A leucine in a glutamate-rich loop lies at the centre of this site on HI_1627, a RutC family protein from Haemophilus influenzae. The binder is a nanobody, followed here through a ranked series of variants. Each step mutates the baseline, meaning the best design so far, and is compared with it. All structures, and all effects on binding, are computed rather than measured.

Target sequence: MTIQRILPSARLSEVSIHNNLAYFAGQVPELTIEQNAYEQTKEVLGLIDKLLAKIGSNKSNILTAQIFLADMKDYAQLNQAWDEWVDHVSPPSRATVEAKLADPHWKVEIVIIATC

Starting nanobody: QVQLVESGGGLVQAGGSLRLSCAASGFTVSNYVNAWYRQAPGKQRELVAAISKKGNRFYADFVKGRFTISRGNAKNTVYLQMNSLSVEDTAVYYCATVYRLEGGSYKLYWGQGTQVTVSS

This is the structural model for those sequences.
């Protein structure tokens, strides 16, 4: 099977699909860059939902989520947005670590792998 | 030269509607992130709504489905449709555009603001 590219650009594809596995580009806030980690996480999770819908999948099909926080003090705000959004019946595997992100205004970046 | 000019504010009774307009010059609105902010007396300026270049929208929790951000590309204008207004929505509303600067930082360009007053 070939690799399917969803929303490709010169530098990256938003999703790459092979063997019914969807590998997502890291999702970052665009609209909430002045806002706290709670609002930024809400935007990022919304972007993830849109991409999942585009490939015929949903949040219950997420296998794993890698979360990067610019500052671990934001862990509670991240979890507030996450807990409001996640499918509590089918939650993904998850890891959260601190990392310096490519833009100093980004408080959060999330990378997922999902089935489709 | 980049300019943003807000209009459409005014006095309205609670439960009423207003449509704010942000006329842009010096750039094309659809090539940038556009946003509406508001500032009530004694409070910090807060994000109300934003729209990405691709049309993705974000709303603050207090909007509760009452407001809609959009673009009129033919008029190079950003809109905020405000329905079911309450006294808590009284503020100066500002249009903003996000510019990415050299080196990965950004700058917000602001309009002058338009007053919205909601009476009970």
């Amino acid at each position: 099977m070939t690799i399917q590219r969803i929303l490709p650009s010169a530098r990256l594809s938003e999703v790459s699909i092979h063997n019914n596995l969807a590998y997502f580009a890291g999702q970052v806030p665009e609209l909430t860059i002045e806002q706290n980690a709670y609002e930024q996480t809400k935007e990022v999770l919304g972007l993830i939902d849109k991409l999942l819908a585009k490939i015929g999948s949903n949040k219950s099909n997420i296998l794993t989520a890698q979360i990067f926080l610019a500052d671990m003090k934001d862990y509670a705000q991240l979890n507030q947005a996450w807990d409001e959004w996640v499918d509590h019946v089918s939650p993904p595997s998850r890891a959260t670590v601190e990392a310096k992100l490519a833009d100093p205004h980004w408080k959060v970046e999330i990378v997922i792998i999902a089935t489709c | 030269q980049v300019q943003l000019v807000e209009s459409g504010g005014g006095l309205v009774q609670a439960g009423g509607s207003l449509r704010l307009s942000c006329a842009a010059s010096g750039f094309t609105v659809s090539n940038y992130v556009n946003a509406w902010y508001r500032q009530a007396p004694g409070k910090q300026r807060e994000l109300v709504a934003a729209i990405s270049k691709k049309g993705n929208r974000f709303y603050a929790d207090f909007v509760k489905g009452r407001f809609t951000i959009s673009r009129g590309n033919a008029k190079n204008t950003v809109y905020l449709q405000m329905n079911s207004l309450s006294v808590e929505d009284t503020a100066v509303y500002y249009c903003a555009t996000v510019y990415r600067l050299e080196g990965g930082s950004y700058k917000l360009y602001w309009g002058q603001g338009t007053q919205v007053t909601v009476s009970s």

Numbering runs sequentially along each chain and follows no antibody scheme. At the start, the target's Leu31 lies against binder Val33 in CDR1 and Ala50, Ser52 and Phe58 in CDR2. CDR2 also reaches the target helix bearing Lys42, Glu43 and Lys50. CDR3 meets target Ile33 and Glu34, along with a second loop carrying Asp103 and His105.

Step 1 is Val98Phe/Leu108Phe, both in CDR3. Val98 only grazes target Ile33, and Leu108 rests on target Glu34. Predicted binding is greatly improved, and the variant becomes the baseline. Phe98 covers target Leu31 and Ile33, while Phe108 lies against Ile33 and Glu34. Binder Tyr37 replaces Tyr106 as a hydrogen-bond partner of target Glu34. The larger rings probably fill space around the loop's hydrophobic side chains, though their separate contributions are unknown.

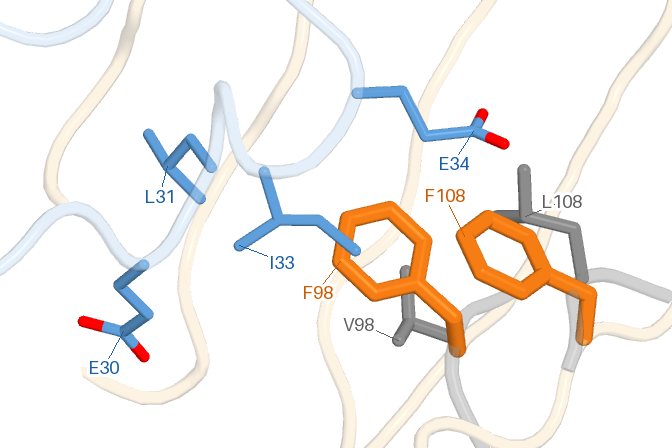
Val98Phe/Leu108Phe beside target Glu30, Leu31, Ile33 and Glu34, with old side chains gray, new ones orange and target residues blue. Here and below, any dashes link polar atoms that lie close in one sampled model; some don't hold up in repeat predictions, and the text doesn't count them.

Step 2 makes Ala50Tyr/Asn56Gln/Tyr106Phe. In CDR2, Ala50 touches target Leu31 and Asn56 hydrogen-bonds to target Lys50. In CDR3, Tyr106 lies on target Ile33 and His105 and hydrogen-bonds to Trp106. The combination is expected to reduce affinity sharply. The nanobody cannot be placed reliably, so its new contacts are unknown. Crowding of Leu31 by the bulky tyrosine is one possible cause.

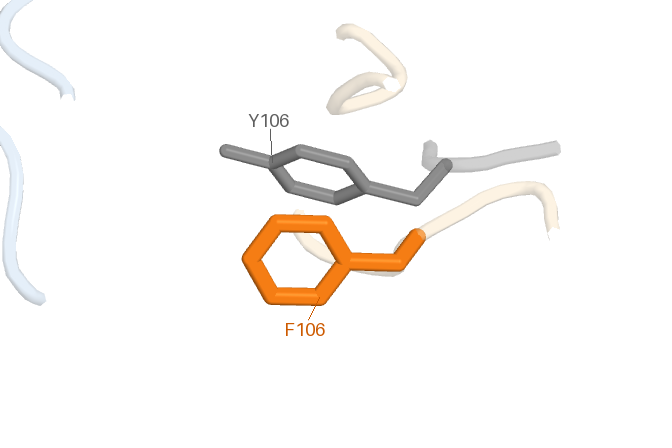
Tyr106Phe, with the old binder superimposed on the new pose.

Step 3, Ile51Leu/Asn56Gln/Arg57Met, stays within CDR2. Ile51 and Arg57 only brush the target, whereas Asn56 has its hydrogen bond to target Lys50. Predicted binding is reduced. Gln56 still touches the lysine but no longer bonds to it, and the other two positions remain peripheral. Binder Ser52 also slips off target Leu31. The longer glutamine may put its amide in a less useful place.

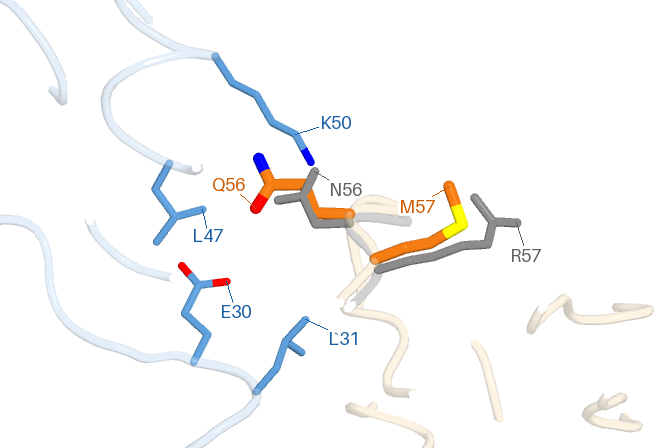
Asn56Gln/Arg57Met with target Glu30, Leu31, Leu47 and Lys50.

Step 4 introduces charges with Asn56Asp/Tyr106Arg, replacing the amide at target Lys50 and the ring against target Ile33 and His105. Predicted binding is much reduced, and no dependable binding geometry emerges. Arginine may fit the tyrosine's partly hydrophobic niche poorly, but there are no contacts to confirm this.

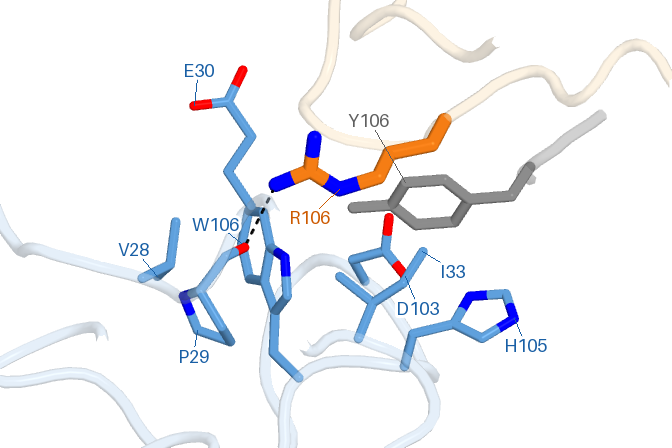
Tyr106Arg among target Glu30, Ile33, Asp103, His105 and Trp106.

Step 5 is Val33Asn alone, at a CDR1 position resting on target Leu31. The mutation is expected to enhance affinity and is carried forward. Asn33 keeps the same contact. Elsewhere, binder Asn56 reaches target Leu47, and the backbone of binder Gly104 hydrogen-bonds to target His105. The asparagine's own contacts do not explain the gain, which may come from a small adjustment of the whole interface.

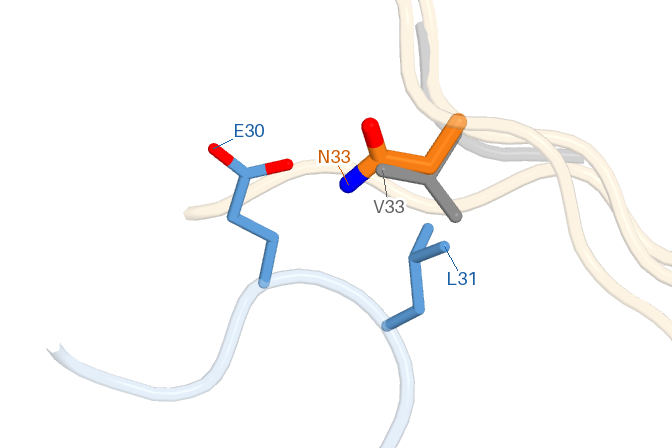
Val33Asn next to target Glu30 and Leu31.

Step 6, Ala50Leu, enlarges a CDR2 side chain that sits against target Leu31. A large reduction in affinity is expected. Leu50 still touches Leu31, but the nanobody shifts: its Asn33 and Ser52 leave that leucine, and its framework Leu47 moves from target Gln35 to Glu34. This single mutation suggests that position 50 has room for little more than a methyl group.

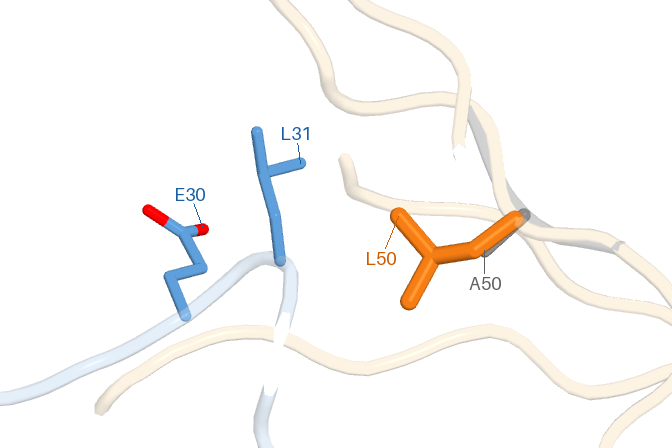
Ala50Leu near target Glu30 and Leu31, with the old binder superimposed on the new pose.

Step 7 combines Gly55Asp/Tyr106Ser/Phe108Arg. Gly55 in CDR2 skims target Lys50, while the two CDR3 rings between them cover target Ile33, Glu34 and His105. Predicted binding is essentially unchanged, and the baseline stays. Ser106 hydrogen-bonds to target Glu34, Arg108 forms a salt bridge with it, and Asp55 remains at the margin. Binder Arg100 also gains a salt bridge to target Glu30. Polar contacts with the acidic loop appear to offset the lost aromatic packing.

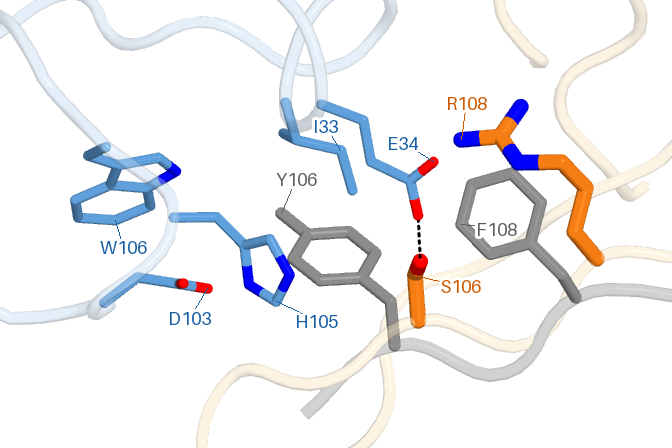
Tyr106Ser/Phe108Arg with target Ile33, Glu34, Asp103, His105 and Trp106.

Step 8 is Arg57Thr/Phe58Tyr/Ser105Gly. Phe58 stretches from target Leu31 and Thr32 to Glu39, Lys42 and Glu43 on the helix. Its neighbour Arg57 and CDR3's Ser105 hardly meet the target. Predicted binding is improved, so all three mutations enter the baseline. Tyr58 keeps the ring's contacts except Glu39, and Thr57 stays peripheral. The Gly105 backbone hydrogen-bonds to target Asp103, while binder Gly104 loses its bond to His105. Glycine's flexibility may help, as may a hydroxyl near the charged helix, but neither is tested alone.

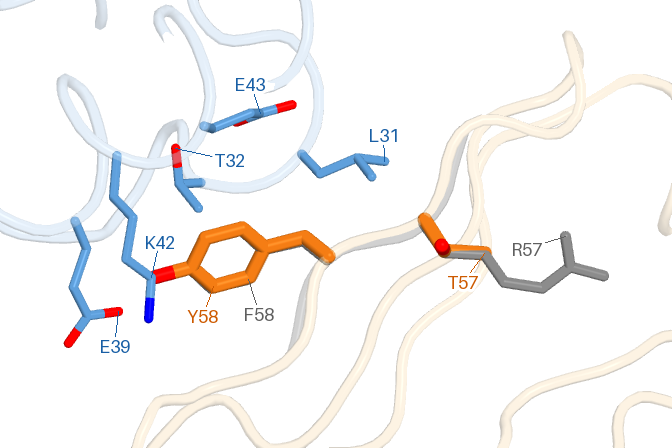
Arg57Thr/Phe58Tyr with target Leu31, Thr32, Glu39, Lys42 and Glu43.

Step 9 alters CDR3 with Gly104Asn/Tyr106Ile. Gly104 lies just within reach of target Asp103, and Tyr106 contacts target Ile33, His105 and Trp106. The pair is expected to reduce affinity. Ile106 preserves the packing but has no hydroxyl to bond to Trp106, and Asn104 adds little. The bond from binder Gly105 to Asp103 disappears, as do framework hydrogen bonds to target Glu34 and Tyr38. Either mutation could be changing how the loop sits.

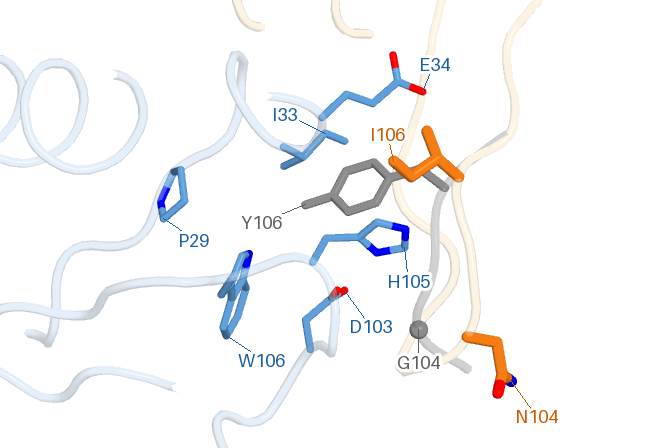
Gly104Asn/Tyr106Ile with target Ile33, Glu34, Asp103, His105 and Trp106.

In step 10, Ser52His replaces a small CDR2 residue bordering target Leu31. Predicted binding is reduced. His52 keeps that contact and even hydrogen-bonds to target Glu30, while binder Asn56 loses touch with target Leu47. The contacts give no clear explanation, though accommodating the ring may cost more than the new bond returns.

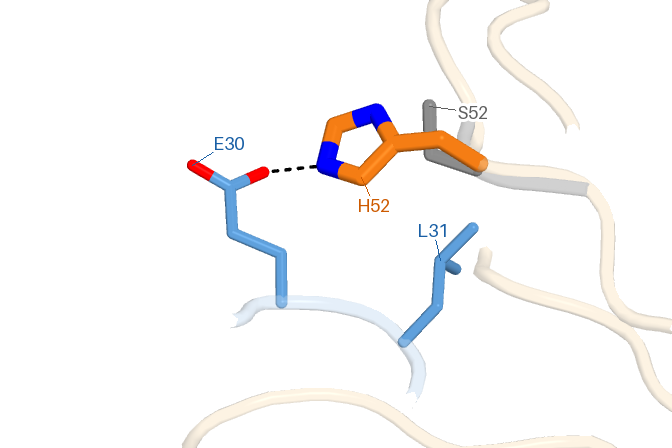
Ser52His beside target Glu30 and Leu31.

Step 11, Asn56Asp/Gly105Tyr, changes the hydrogen-bond partners of target Lys50 and Asp103, respectively. Affinity is expected to be reduced. Asp56 makes a salt bridge with Lys50, but Tyr105 lacks the backbone bond and scarcely reaches target His105. Binder Arg100 and Tyr106 both let go of target Trp106. The disturbance in CDR3 plausibly outweighs whatever the charge pair offers.

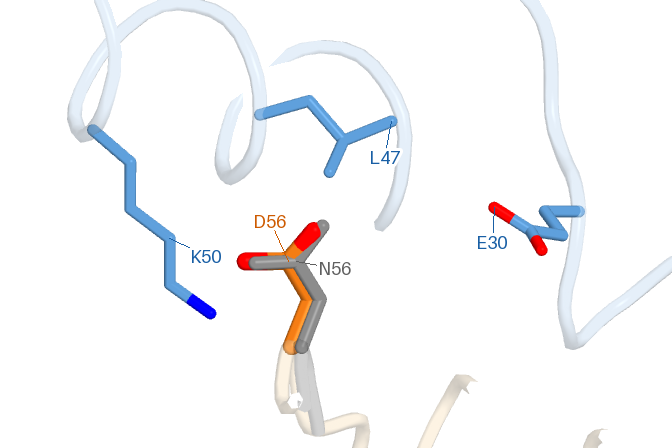
Asn56Asp with target Glu30, Leu47 and Lys50.

Step 12 makes Lys54Arg/Leu101Pro/Gly103Glu. Lys54 in CDR2 lightly touches target Glu14 and Glu30, and neither CDR3 residue has a lasting target contact. Here predicted binding is reduced. Arg54 forms salt bridges with both glutamates, while Pro101 and Glu103 find no partner. At the helix, binder Tyr58 leaves target Lys42, and binder Asp61 loses its bond to target Tyr38 and approaches the like-charged Glu39. Adding a proline and removing a glycine may reshape CDR3 enough to unsettle distant contacts.

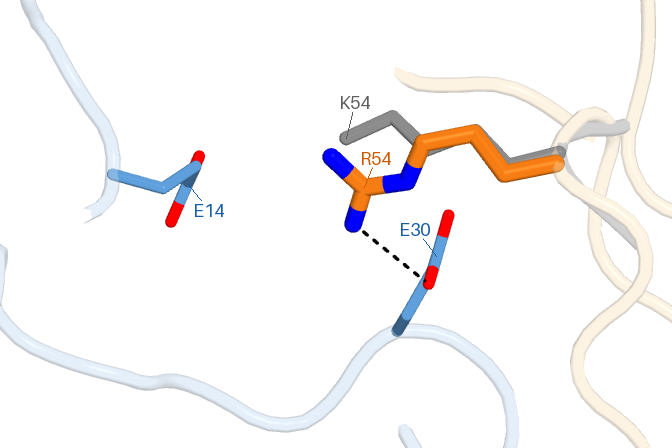
Lys54Arg with target Glu14 and Glu30.

Step 13 is Ser52Phe/Thr57Trp/Phe108Tyr. Ser52 borders target Leu31, Thr57 grazes target Leu31 and Lys50, and Phe108 covers target Ile33 and Glu34. Together the mutations are expected to reduce affinity greatly. The nanobody repositions, with Phe52 on Leu31, Trp57 unengaged and Tyr108 hydrogen-bonded to the backbone of target Glu30. Binder Asn33 comes off Leu31, and binder Tyr37 loses its bond to Glu34. Excess bulk at position 52 would agree with step 10, although the other mutations may share responsibility.

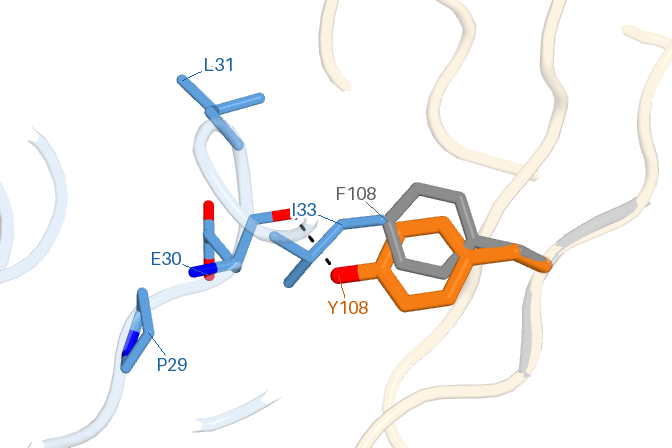
Phe108Tyr near target Pro29, Glu30, Leu31 and Ile33, with the old binder superimposed on the new pose.

Step 14 brings together Ala50Leu/Phe-position mutation Tyr58Trp/Arg100Gln. Ala50 touches target Leu31, and Tyr58 spans the target's loop and helix. Arg100 in CDR3 forms a salt bridge with target Asp103 and leans on Trp106. Predicted binding is severely reduced, leaving no trustworthy model of the complex. Ala50Leu could be enough to account for this, given step 6, so the effects of the other two remain unclear.

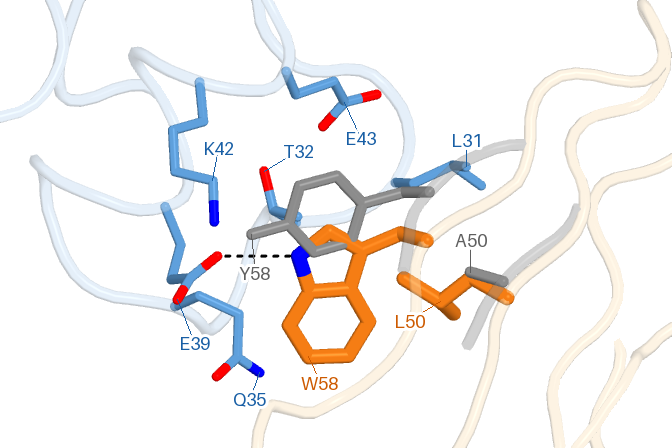
Ala50Leu/Tyr58Trp with target Leu31, Thr32, Gln35, Glu39, Lys42 and Glu43.

Step 15 is Asn33Asp/Arg100Val/Tyr106His. Asn33 rests on target Leu31, Arg100 pairs with target Asp103, and Tyr106 meets target Ile33, His105 and Trp106. The set is expected to reduce affinity by a wide margin. Asp33 stays on Leu31, but Val100 makes no stable contact. His106 keeps Ile33 and bonds to Asp103 while giving up His105 and Trp106. Losing the salt bridge and adding negative charge near an acidic loop are both plausible causes.

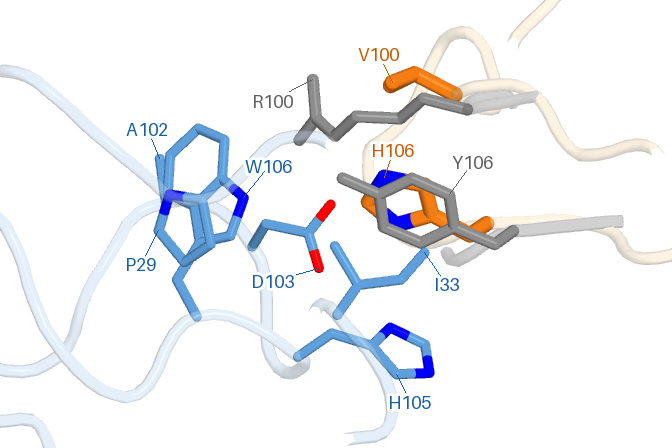
Arg100Val/Tyr106His with target Ile33, Asp103, His105 and Trp106.

The best design overall is the baseline from step 8, which carries Val33Asn/Arg57Thr/Phe58Tyr/Val98Phe/Ser105Gly/Leu108Phe. Its predicted binding is greatly improved over the start, and its interface is modelled with confidence.

Final nanobody: QVQLVESGGGLVQAGGSLRLSCAASGFTVSNYNNAWYRQAPGKQRELVAAISKKGNTYYADFVKGRFTISRGNAKNTVYLQMNSLSVEDTAVYYCATFYRLEGGGYKFYWGQGTQVTVSS

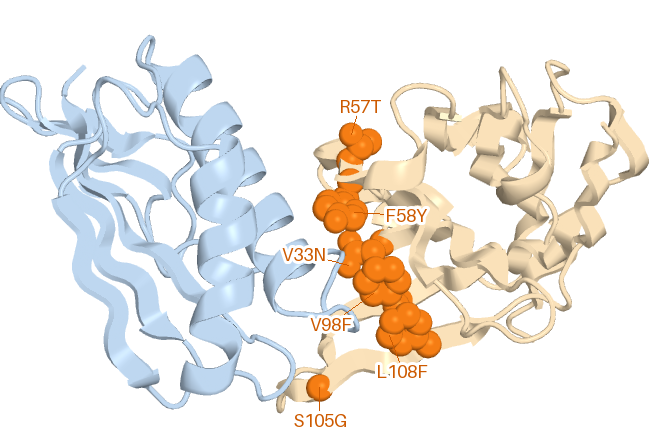
The final complex, with the target pale blue, the binder pale orange and side chains that differ from the start as orange spheres.

The predictions favor a binder that closely surrounds target Leu31 and Ile33. That means phenylalanines at binder positions 98 and 108, asparagine over valine at 33, small residues at 50 and 52, and an aromatic ring such as Tyr58 reaching across to the helix. At the target's second loop, they favor binder Arg100 and a flexible Gly105 facing Asp103, with Tyr106 against His105 and Trp106, although these positions are varied only in combinations. Polar contacts complete the interface: binder Asn56 with target Lys50, binder Tyr37 with target Glu34, and binder Asp61 with target Tyr38 and Lys42.

The predictions disfavor added bulk at binder positions 50 and 52, and combinations that remove Arg100 or the CDR3 glycines. A variant that trades the rings at 106 and 108 for polar partners of target Glu34 only breaks even, and an extra salt bridge or hydrogen bond brings no predicted advantage in several variants that lose existing contacts along the way.